Replacing residues in a minibinder against a DUF488 domain protein

A phenylalanine sits just after two glycines in a loop of the target, a DUF488 domain-containing protein from Desulfobacterales. Nearby, a second loop carries several arginines and a tyrosine, so the site offers aromatic rings, positive charges and accessible backbone. The starting binder is a helical minibinder of 88 residues that meets this surface mainly with its third and fourth helices. All structures and effects described here are computed predictions of the interface, not measurements.

Target sequence: MLYSIGYQNLKNIETLQDILKEKGIKILLDIRSRPYGRKSSFNKKILETSLPTAGIDYNWAGKTLGGFSEIQEEDIKKLAVWQKGRIACLMCMETDPDRCHRKNEIARRLKKYGVSVNHIEHA

Starting binder sequence: SKRKFRRIRRRLIDAAREEIERNRDDPEVVRELRSMLEAFERSEDSDALLDAMEAILNALESGNSREPRLRPIIMLMMELFEELLAAQ

Here is the predicted structure of the unmutated complex.
């Protein structure tokens, strides 16, 4: 099962954790090409240490599934297989999934493998 | 260091100018590249240049920009951002 989320309008990591726990999500898959920045509370280094304390695994996949990556069909197929038996969430920055590759590229291409993505919408 | 800042800024400016020339047949791509060039030229120190690069890269990734003509300067910015950030 796949969800997706954008962090831009979330107040802090605790808010992200609460949303993920409410949905029963066990794995956050970070699909940002750039999982770091000067002022981001959602940097990879922070998420790596913070999410496991809430029982959530963090993995970065921005080299293969990133917004600036040339996303290979083989990697879409691998994701479609990998998500079976898991409750995982794709994450990037943009709040609106219509403005993010998580919907426009990844979710769109997953449809041929019978996988749909539940895009978590929040304020 | 000021020396690393000046070298990185120069490389970004030169790359933007080269890409503008290479893509002069595409007004939308040229407009985007000119906006980048102006931001690099206005950047007077490492902090300003890092802020400019980060804002540009976030806007491009948020807009779901997969424009192949912008890819060379995007890849360069990602490389030079890391280099400049590590030097601070």
């Amino acid at each position: 099962m796949l969800y997706s989320i954008g962090y831009q309008n979330l107040k802090n990591i605790e808010t992200l954790q609460d949303i993920l726990k409410e949905k029963g999500i066990k794995i956050l898959l970070d699909i940002r090409s750039r999982p770091y920045g000067r002022k981001s509370s959602f940097n990879k280094k922070i998420l790596e240490t913070s999410l496991p304390t809430a029982g959530i695994d963090y993995n970065w996949a921005g080299k293969t599934l990133g917004g600036f990556s040339e996303i290979q069909e083989e990697d879409i197929k691998k994701l479609a297989v990998w998500q079976k038996g898991r409750i995982a969430c794709l994450m990037c920055m943009e709040t609106d999934p219509d403005r993010c590759h998580r919907k426009n590229e990844i979710a769109r291409r997953l449809k041929k493998y019978g996988v749909s993505v539940n895009h978590i919408e929040h304020a | 260091s000021k020396r690393k800042f000046r070298r990185i800024r120069r490389r970004l400016i030169d790359a933007a100018r080269e890409e503008i020339e290479r893509n002069r047949d595409d007004p939308e791509v040229v407009r985007e590249l000119r906006s980048m060039l102006e931001a690099f030229e206005r950047s007077e120190d490492s902090d300003a240049l890092l802020d400019a690069m980060e804002a540009i890269l976030n806007a491009l990734e948020s807009g779901n920009s997969r424009e192949p003509r912008l890819r060379p300067i995007i890849m360069l910015m990602m490389e030079l951002f890391e280099e400049l950030l590590a030097a601070q």

Every replacement is made in the binder, and each design is compared with the working design, the best one up to that point.

The first design is E61->F. Binder E61, on helix 3, hydrogen bonds to the backbone of target S33 and G67 and lies against G67 and F68. The result is a large predicted loss, and the binder can no longer be placed with confidence. A phenyl ring might seem a natural partner for target F68, but it is bulky and cannot make the glutamate's hydrogen bonds, which probably matters more here. E61 stays.

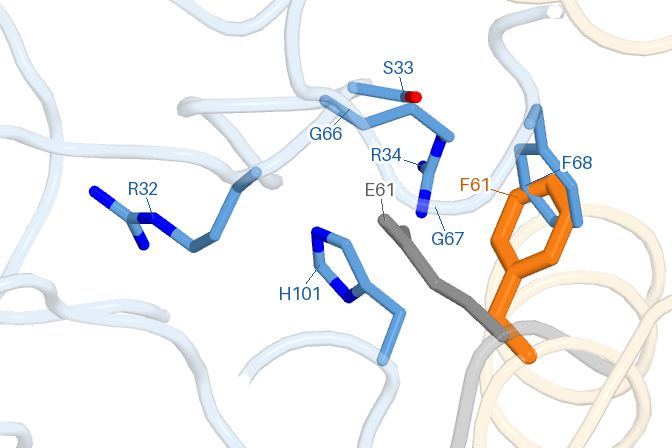
E61->F laid onto the earlier pose near target S33, R34, G67 and F68, with the old side chain in gray, the new one in orange and target residues in blue. Throughout, dashed lines are the polar contacts of just the one model drawn; the description keeps to bonds found in a majority of the models.

Next is S65->T, in the loop between binder helices 3 and 4, where the serine only grazes target F68. Predicted binding is essentially unchanged. The threonine makes no lasting contact, although elsewhere binder D51 settles against target R38 and binder E61 forms a salt bridge with target R34. An extra methyl group at the fringe of the interface seems to matter little, and it is not kept.

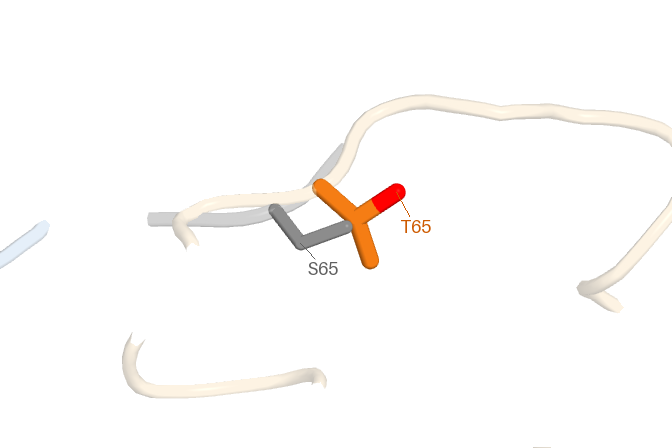
S65->T, with no target residue close enough to be drawn.

One design combines S65->I, R66->H, I74->R and E82->Q. In the binder's loop, S65 skims target F68 and R66 hydrogen bonds to the backbone of target G67 and S69. On helix 4, I74 rests on target F68, and E82 touches and hydrogen bonds to target Y36. The modelled interaction gets stronger, and all four replacements enter the working design.

Binder I65 now brushes target G67, while H66 keeps the bond to the S69 backbone and lies along target S69 and E70. R74 still meets target F68, and Q82 touches target Y36 without the hydrogen bond. Elsewhere, binder E54 comes against target R38 and M93, and binder N58 moves its hydrogen bond from target R34 to E94. Binder L60 leaves target F68, and binder S62 loses its bond to target E94. The gain may reflect a slightly different seating of helix 3, and no single replacement can take the credit.

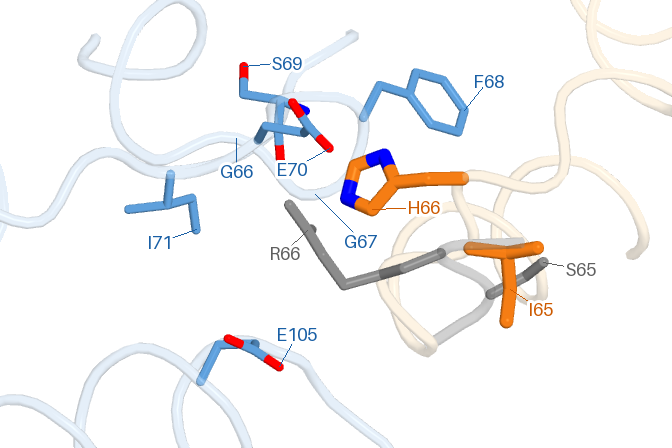
R66->H and S65->I beside target G67, F68, S69 and E70.

E38->A changes a glutamate on binder helix 2 that has no regular contact with the target. It is predicted to be harmless but no help. The alanine is equally out of reach, which likely explains the lack of effect, and the working design keeps its glutamate.

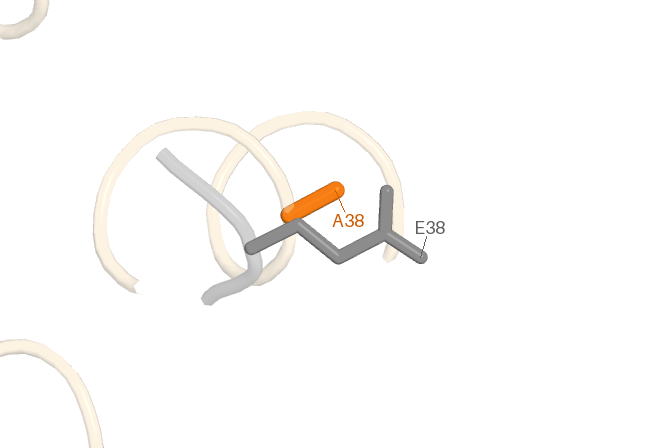
E38->A in the binder, with no target residue near enough to show.

E54->L acts on helix 3, where the glutamate hydrogen bonds to the backbone of target R38 and touches R38 and M93. Predicted binding is sharply reduced, with no reliable docking arrangement. Leucine could in principle lie against a methionine, but it offers neither a hydrogen bond nor a negative charge to this arginine-rich loop. That is the likely cost, and E54 stays.

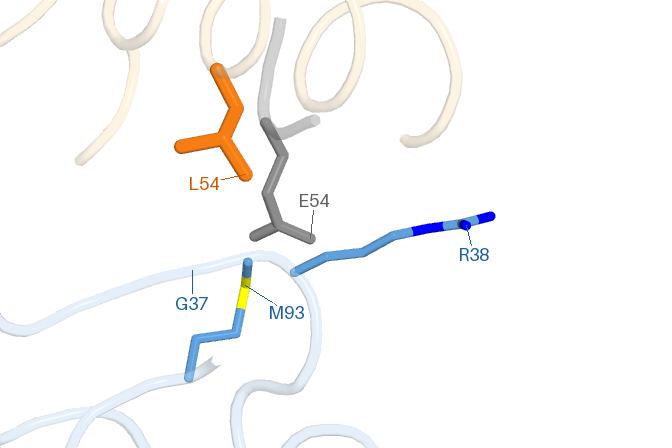
E54->L near target G37, R38 and M93.

The next design carries D47->N, E54->K, N58->S and F81->Y. On helix 3, D47 forms a salt bridge with target R38, E54 holds the R38 backbone, and N58 touches target M93 and hydrogen bonds to target E94. On helix 4, F81 covers target Y36, G37 and R38. The set is predicted to be very harmful and is dropped, as the complex has no dependable pose. Removing one negative charge and reversing another beside an arginine is a plausible cause, though the effects cannot be separated.

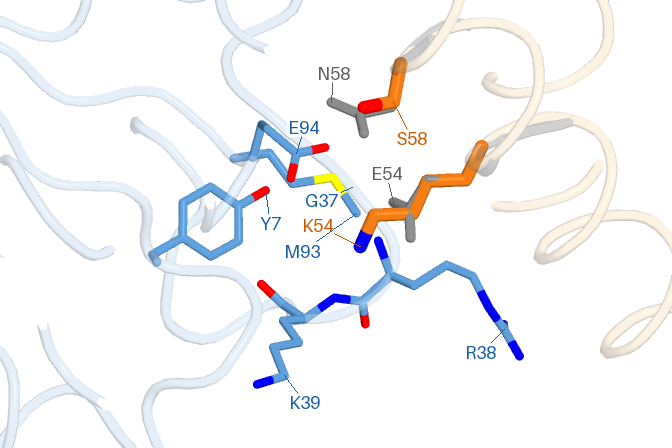
E54->K and N58->S laid onto the earlier pose, near target R38, K39, M93 and E94.

L50->M, E54->A, F81->L and L85->F also come together. Binder L50 and E54 both lean on target R38, F81 spans target Y36 to R38, and L85 has only a glancing contact with target G37. The modelled interaction gets much weaker, and the binder's position becomes uncertain. The new side chains are all nonpolar, and the carboxylate at 54 is again missing. That loss might be enough, given the leucine result, but the other changes could contribute. None is kept.

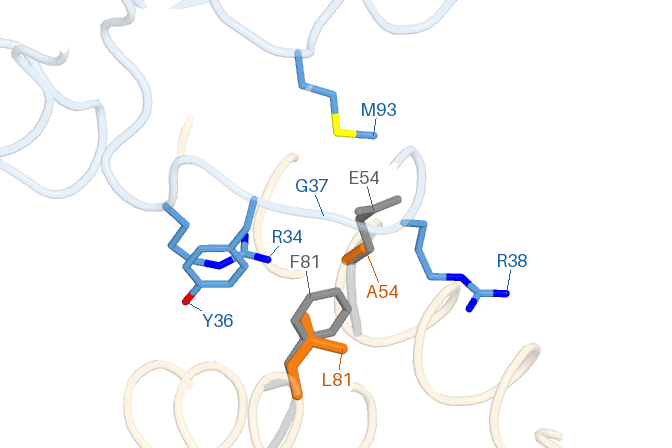
E54->A and F81->L laid onto the earlier pose, near target R34, Y36, G37 and R38.

E54->D shortens by one methylene the side chain that reaches target R38 and M93. This is a predicted gain, and D54 joins the working design. The aspartate keeps its contact with R38 and the bond to the R38 backbone, and gives up M93. It adds a salt bridge to target R34, along with a hydrogen bond to R34 from its own backbone.

Around it, binder N58 switches from target E94 back to R34, E61 bonds to the R34 backbone, and S62 bonds to the backbone of target R99. Binder H66 loses its bond to target S69. The shorter acid probably lets helix 3 sit where it can engage target R34 and R38 together.

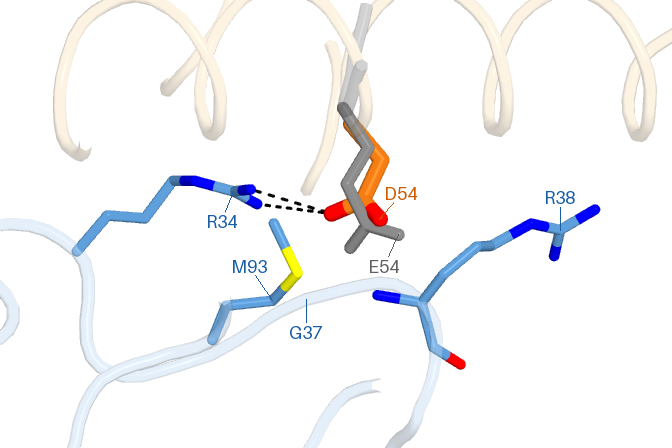
E54->D among target R34, G37, R38 and M93.

E61->D makes the same shortening two turns along the helix. The glutamate now touches target R32, S33, G67 and F68 and hydrogen bonds to the backbone of S33, R34 and G67. Predicted binding is improved, and D61 is carried forward. The aspartate keeps all of those backbone bonds, while binder L60 returns to target F68 and binder I65 makes a backbone-to-backbone hydrogen bond with target G67. Backbone NH groups make good partners for a carboxylate, and reaching them with a shorter side chain seems to draw the neighbouring binder residues closer to the target.

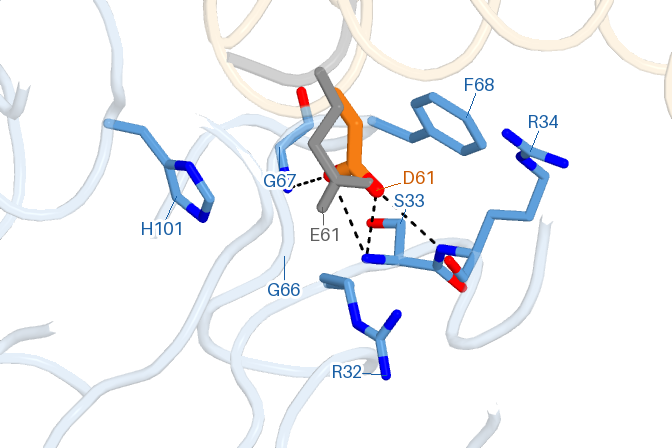
E61->D among target R32, S33, R34, G67 and F68.

D54->R replaces the aspartate that pairs with target R34, lies against G37 and R38, and bonds to the R38 backbone. A large predicted loss follows, with no trustworthy placement of the binder. A long, positive side chain between target arginines is likely to be both repelled and crowded. D54 remains.

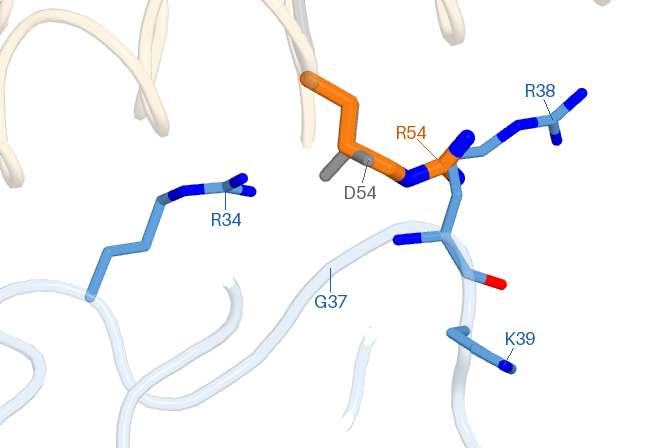
D54->R laid onto the earlier pose, near target R34, G37, R38 and K39.

Another design joins D51->E, L60->E, D61->V and F81->Y. Binder D51 forms a salt bridge with target R38, L60 rests on target F68, D61 bonds to the backbone of both target loops, and F81 lies over target Y36 to R38. Predicted binding is greatly reduced, no convincing pose emerges, and the set is discarded. Valine cannot make the side-chain hydrogen bonds of D61, and glutamate at 60 brings a charge to an aromatic contact. Either could be responsible, and the milder changes at 51 and 81 cannot be judged separately.

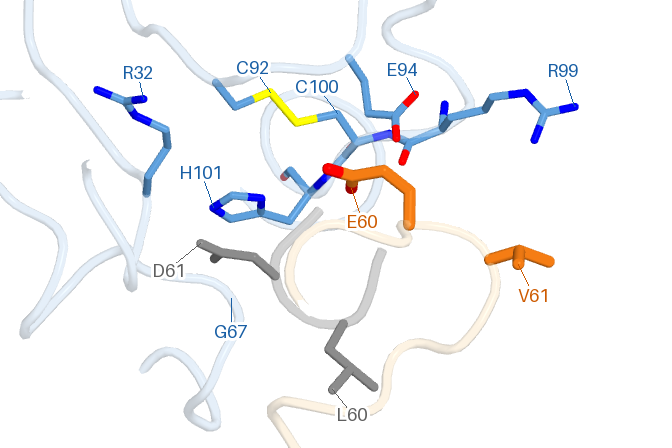
D61->V and L60->E laid onto the earlier pose, near target R32, G67, R99 and H101.

L57->Q swaps a helix 3 leucine that lies against target R34 for a polar residue of similar size. The modelled interaction gets far weaker. The glutamine finds no stable contact, and hydrogen bonds disappear from binder D54 and N58 to target R34 and from binder D47 to target R38. Arginine has a hydrocarbon stem and a flat face, and the leucine probably supports these so that R34 stays in place for its polar partners. L57 is retained.

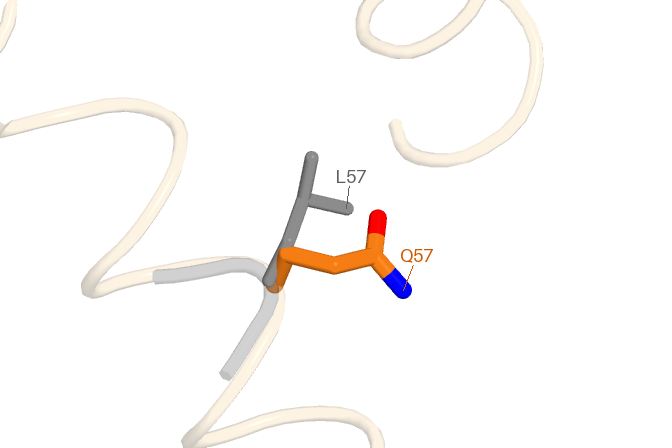
L57->Q with the old binder laid onto the new pose, and no target residue close enough to be drawn.

D54->I puts a branched, nonpolar side chain in place of the aspartate that links target R34 and R38. It is predicted to be severely harmful, and the binder is left without a well-defined pose. Isoleucine is compact and uncharged, which suggests that the trouble with arginine went beyond length and repulsion, and that the acid itself is needed. The aspartate stays.

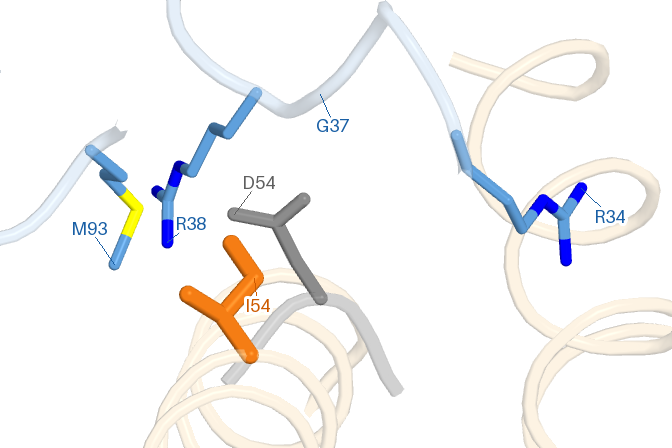
D54->I near target R34, G37, R38 and M93.

N58->F changes a helix 3 asparagine that hydrogen bonds to target R34 and touches target M93. Predicted binding is about the same. The ring loses the hydrogen bond but lies against target R34, G37 and M93, so the added surface may offset the loss. There is evidently room for an aromatic group here, although the working design keeps N58.

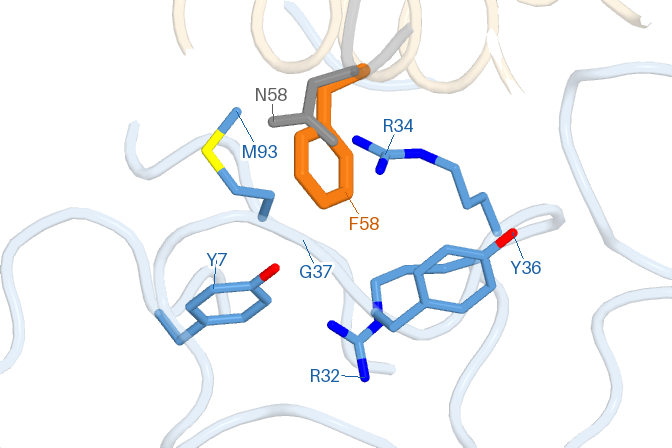
N58->F among target R32, R34, Y36, G37 and M93.

L50->W, D54->V, S62->I and R74->V form the next design. Binder L50 touches target R38, D54 links target R34 and R38, and R74 meets target F68. Binder S62 fits against target E94 and C100, with hydrogen bonds to E94 and to the backbone of R99 and H101. Together they bring a large predicted loss and an unresolved pose, so none is adopted. Valine at 54 resembles the isoleucine already tried and may account for the result. Losing the small hydroxyl side chain at 62 could add to it, but that is not tested alone.

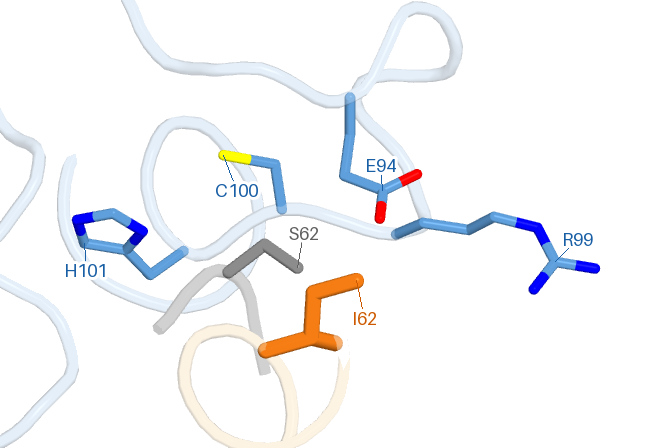
S62->I laid onto the earlier pose, near target E94, R99, C100 and H101.

D61->N turns the carboxylate that bonds to the backbone of target S33, R34 and G67 into an amide of nearly the same shape. Predicted binding is heavily reduced, and the binder has no assured position. Asparagine lacks the charge and trades one accepting oxygen for a donor. The spot probably needs a full carboxylate facing the backbone NH groups, which fits both the acceptance of glutamate and the loss with phenylalanine. D61 stays.

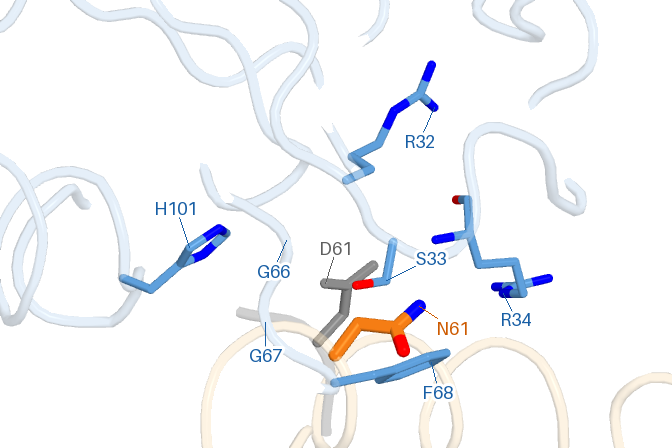
D61->N laid onto the earlier pose, near target S33, R34, G67 and F68.

R74->H alters the helix 4 residue that rests on target F68. The effect is predicted to be neutral. Histidine touches the same ring, while the backbone bond between binder I65 and target G67 is lost. Isoleucine, arginine and histidine have all made this contact, so some surface against F68 seems to matter more than a particular chemistry. R74 is left in place.

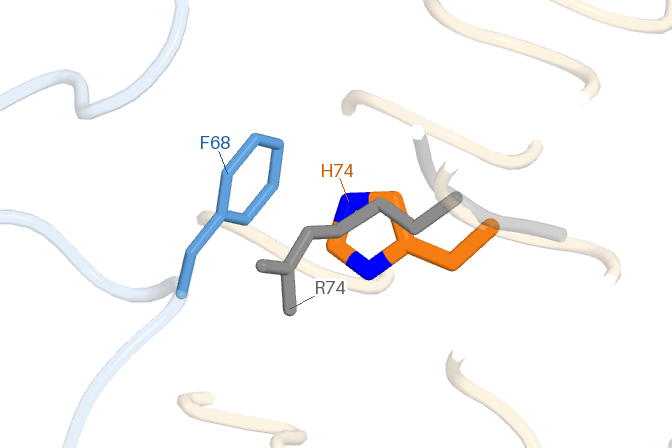
R74->H beside target F68.

L85->Q lies near the end of helix 4, where the leucine now just brushes target R38. The modelled interaction holds roughly steady. Glutamine lightly touches target G37 and R38, and the backbone of binder M78 gains a hydrogen bond to target Y36. Unlike L57, this leucine is at the rim and probably has little packing to lose. The replacement is not carried forward.

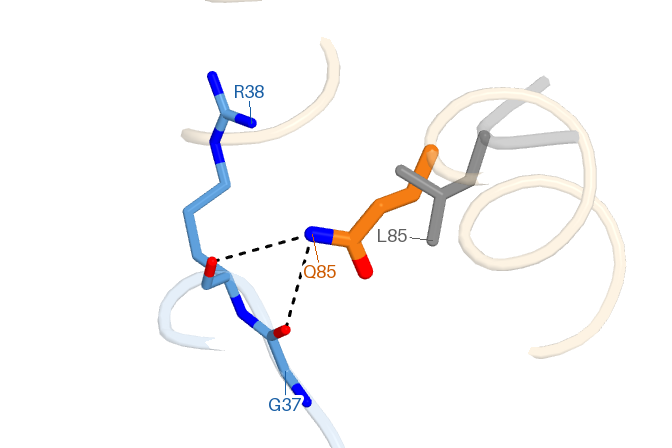
L85->Q near target G37 and R38.

L50->Y, D61->L, S62->M and F81->E are made together. Binder L50 leans on target R38, D61 holds the backbone of target S33, R34 and G67, S62 nestles by target E94 and R99 to H101, and F81 covers target Y36 to R38. The outcome is a large predicted loss, and the set is not kept.

The binder shifts to a different pose. Y50 still touches target R38, L61 lies against target G67 and F68 without hydrogen bonds, and M62 only grazes target R99. E81 forms a salt bridge with target R34 and hydrogen bonds to target Y36, and binder L57 and L85 reach target F68 and Y36 respectively. Binder D54, however, loses its hydrogen bonds involving target R34 and R38 and its contact with G37. The new contacts apparently cannot make up for the disrupted polar network, though no one replacement can be blamed.

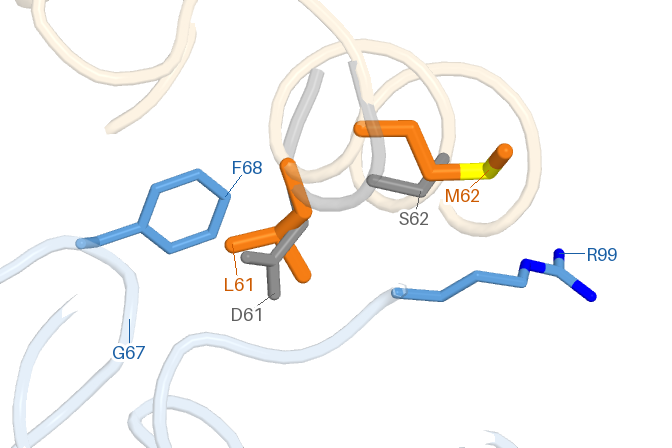
D61->L and S62->M with the old binder laid onto the new pose, near target G67, F68 and R99.

The best design overall is the working design reached with E61->D, which also carries E54->D, S65->I, R66->H, I74->R and E82->Q. Its predicted binding is far better than that of the start, and its interface is modelled with confidence.

Final binder sequence: SKRKFRRIRRRLIDAAREEIERNRDDPEVVRELRSMLEAFERSEDSDALLDAMDAILNALDSGNIHEPRLRPIRMLMMELFQELLAAQ

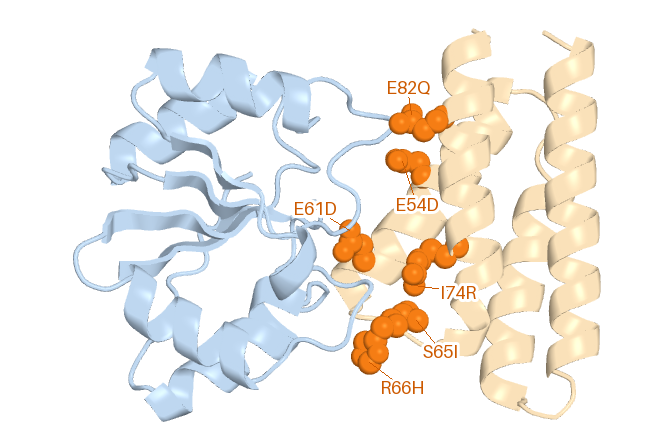
The final complex, with the target in pale blue, the binder in pale orange and the side chains that differ from the start as orange spheres.

For this target, the predictions favor a helix that presents two short acids with a nonpolar residue between them. Binder D54 pairs with target R34 and the R38 backbone, D61 holds the backbone of target S33, R34 and G67, and L57 supports R34. Aspartate is favored over glutamate at both acidic positions. The replacements to avoid are nonpolar or positive residues at 54, nonpolar residues or even asparagine at 61, and glutamine at 57.

Around that core, binder D47, L50 and D51 surround target R38, S62 fits by target E94 and R99 to H101, and L60, M78 and F81 supply nonpolar surface for target F68 and the loop from R34 to R38. These residues are either untested or changed only in combinations, so their individual needs are less certain. Binder positions 58, 65, 74 and 85 appear more tolerant. Above all, the predictions favor keeping carboxylates on the target's arginines and loop backbone over trading them for hydrophobic bulk.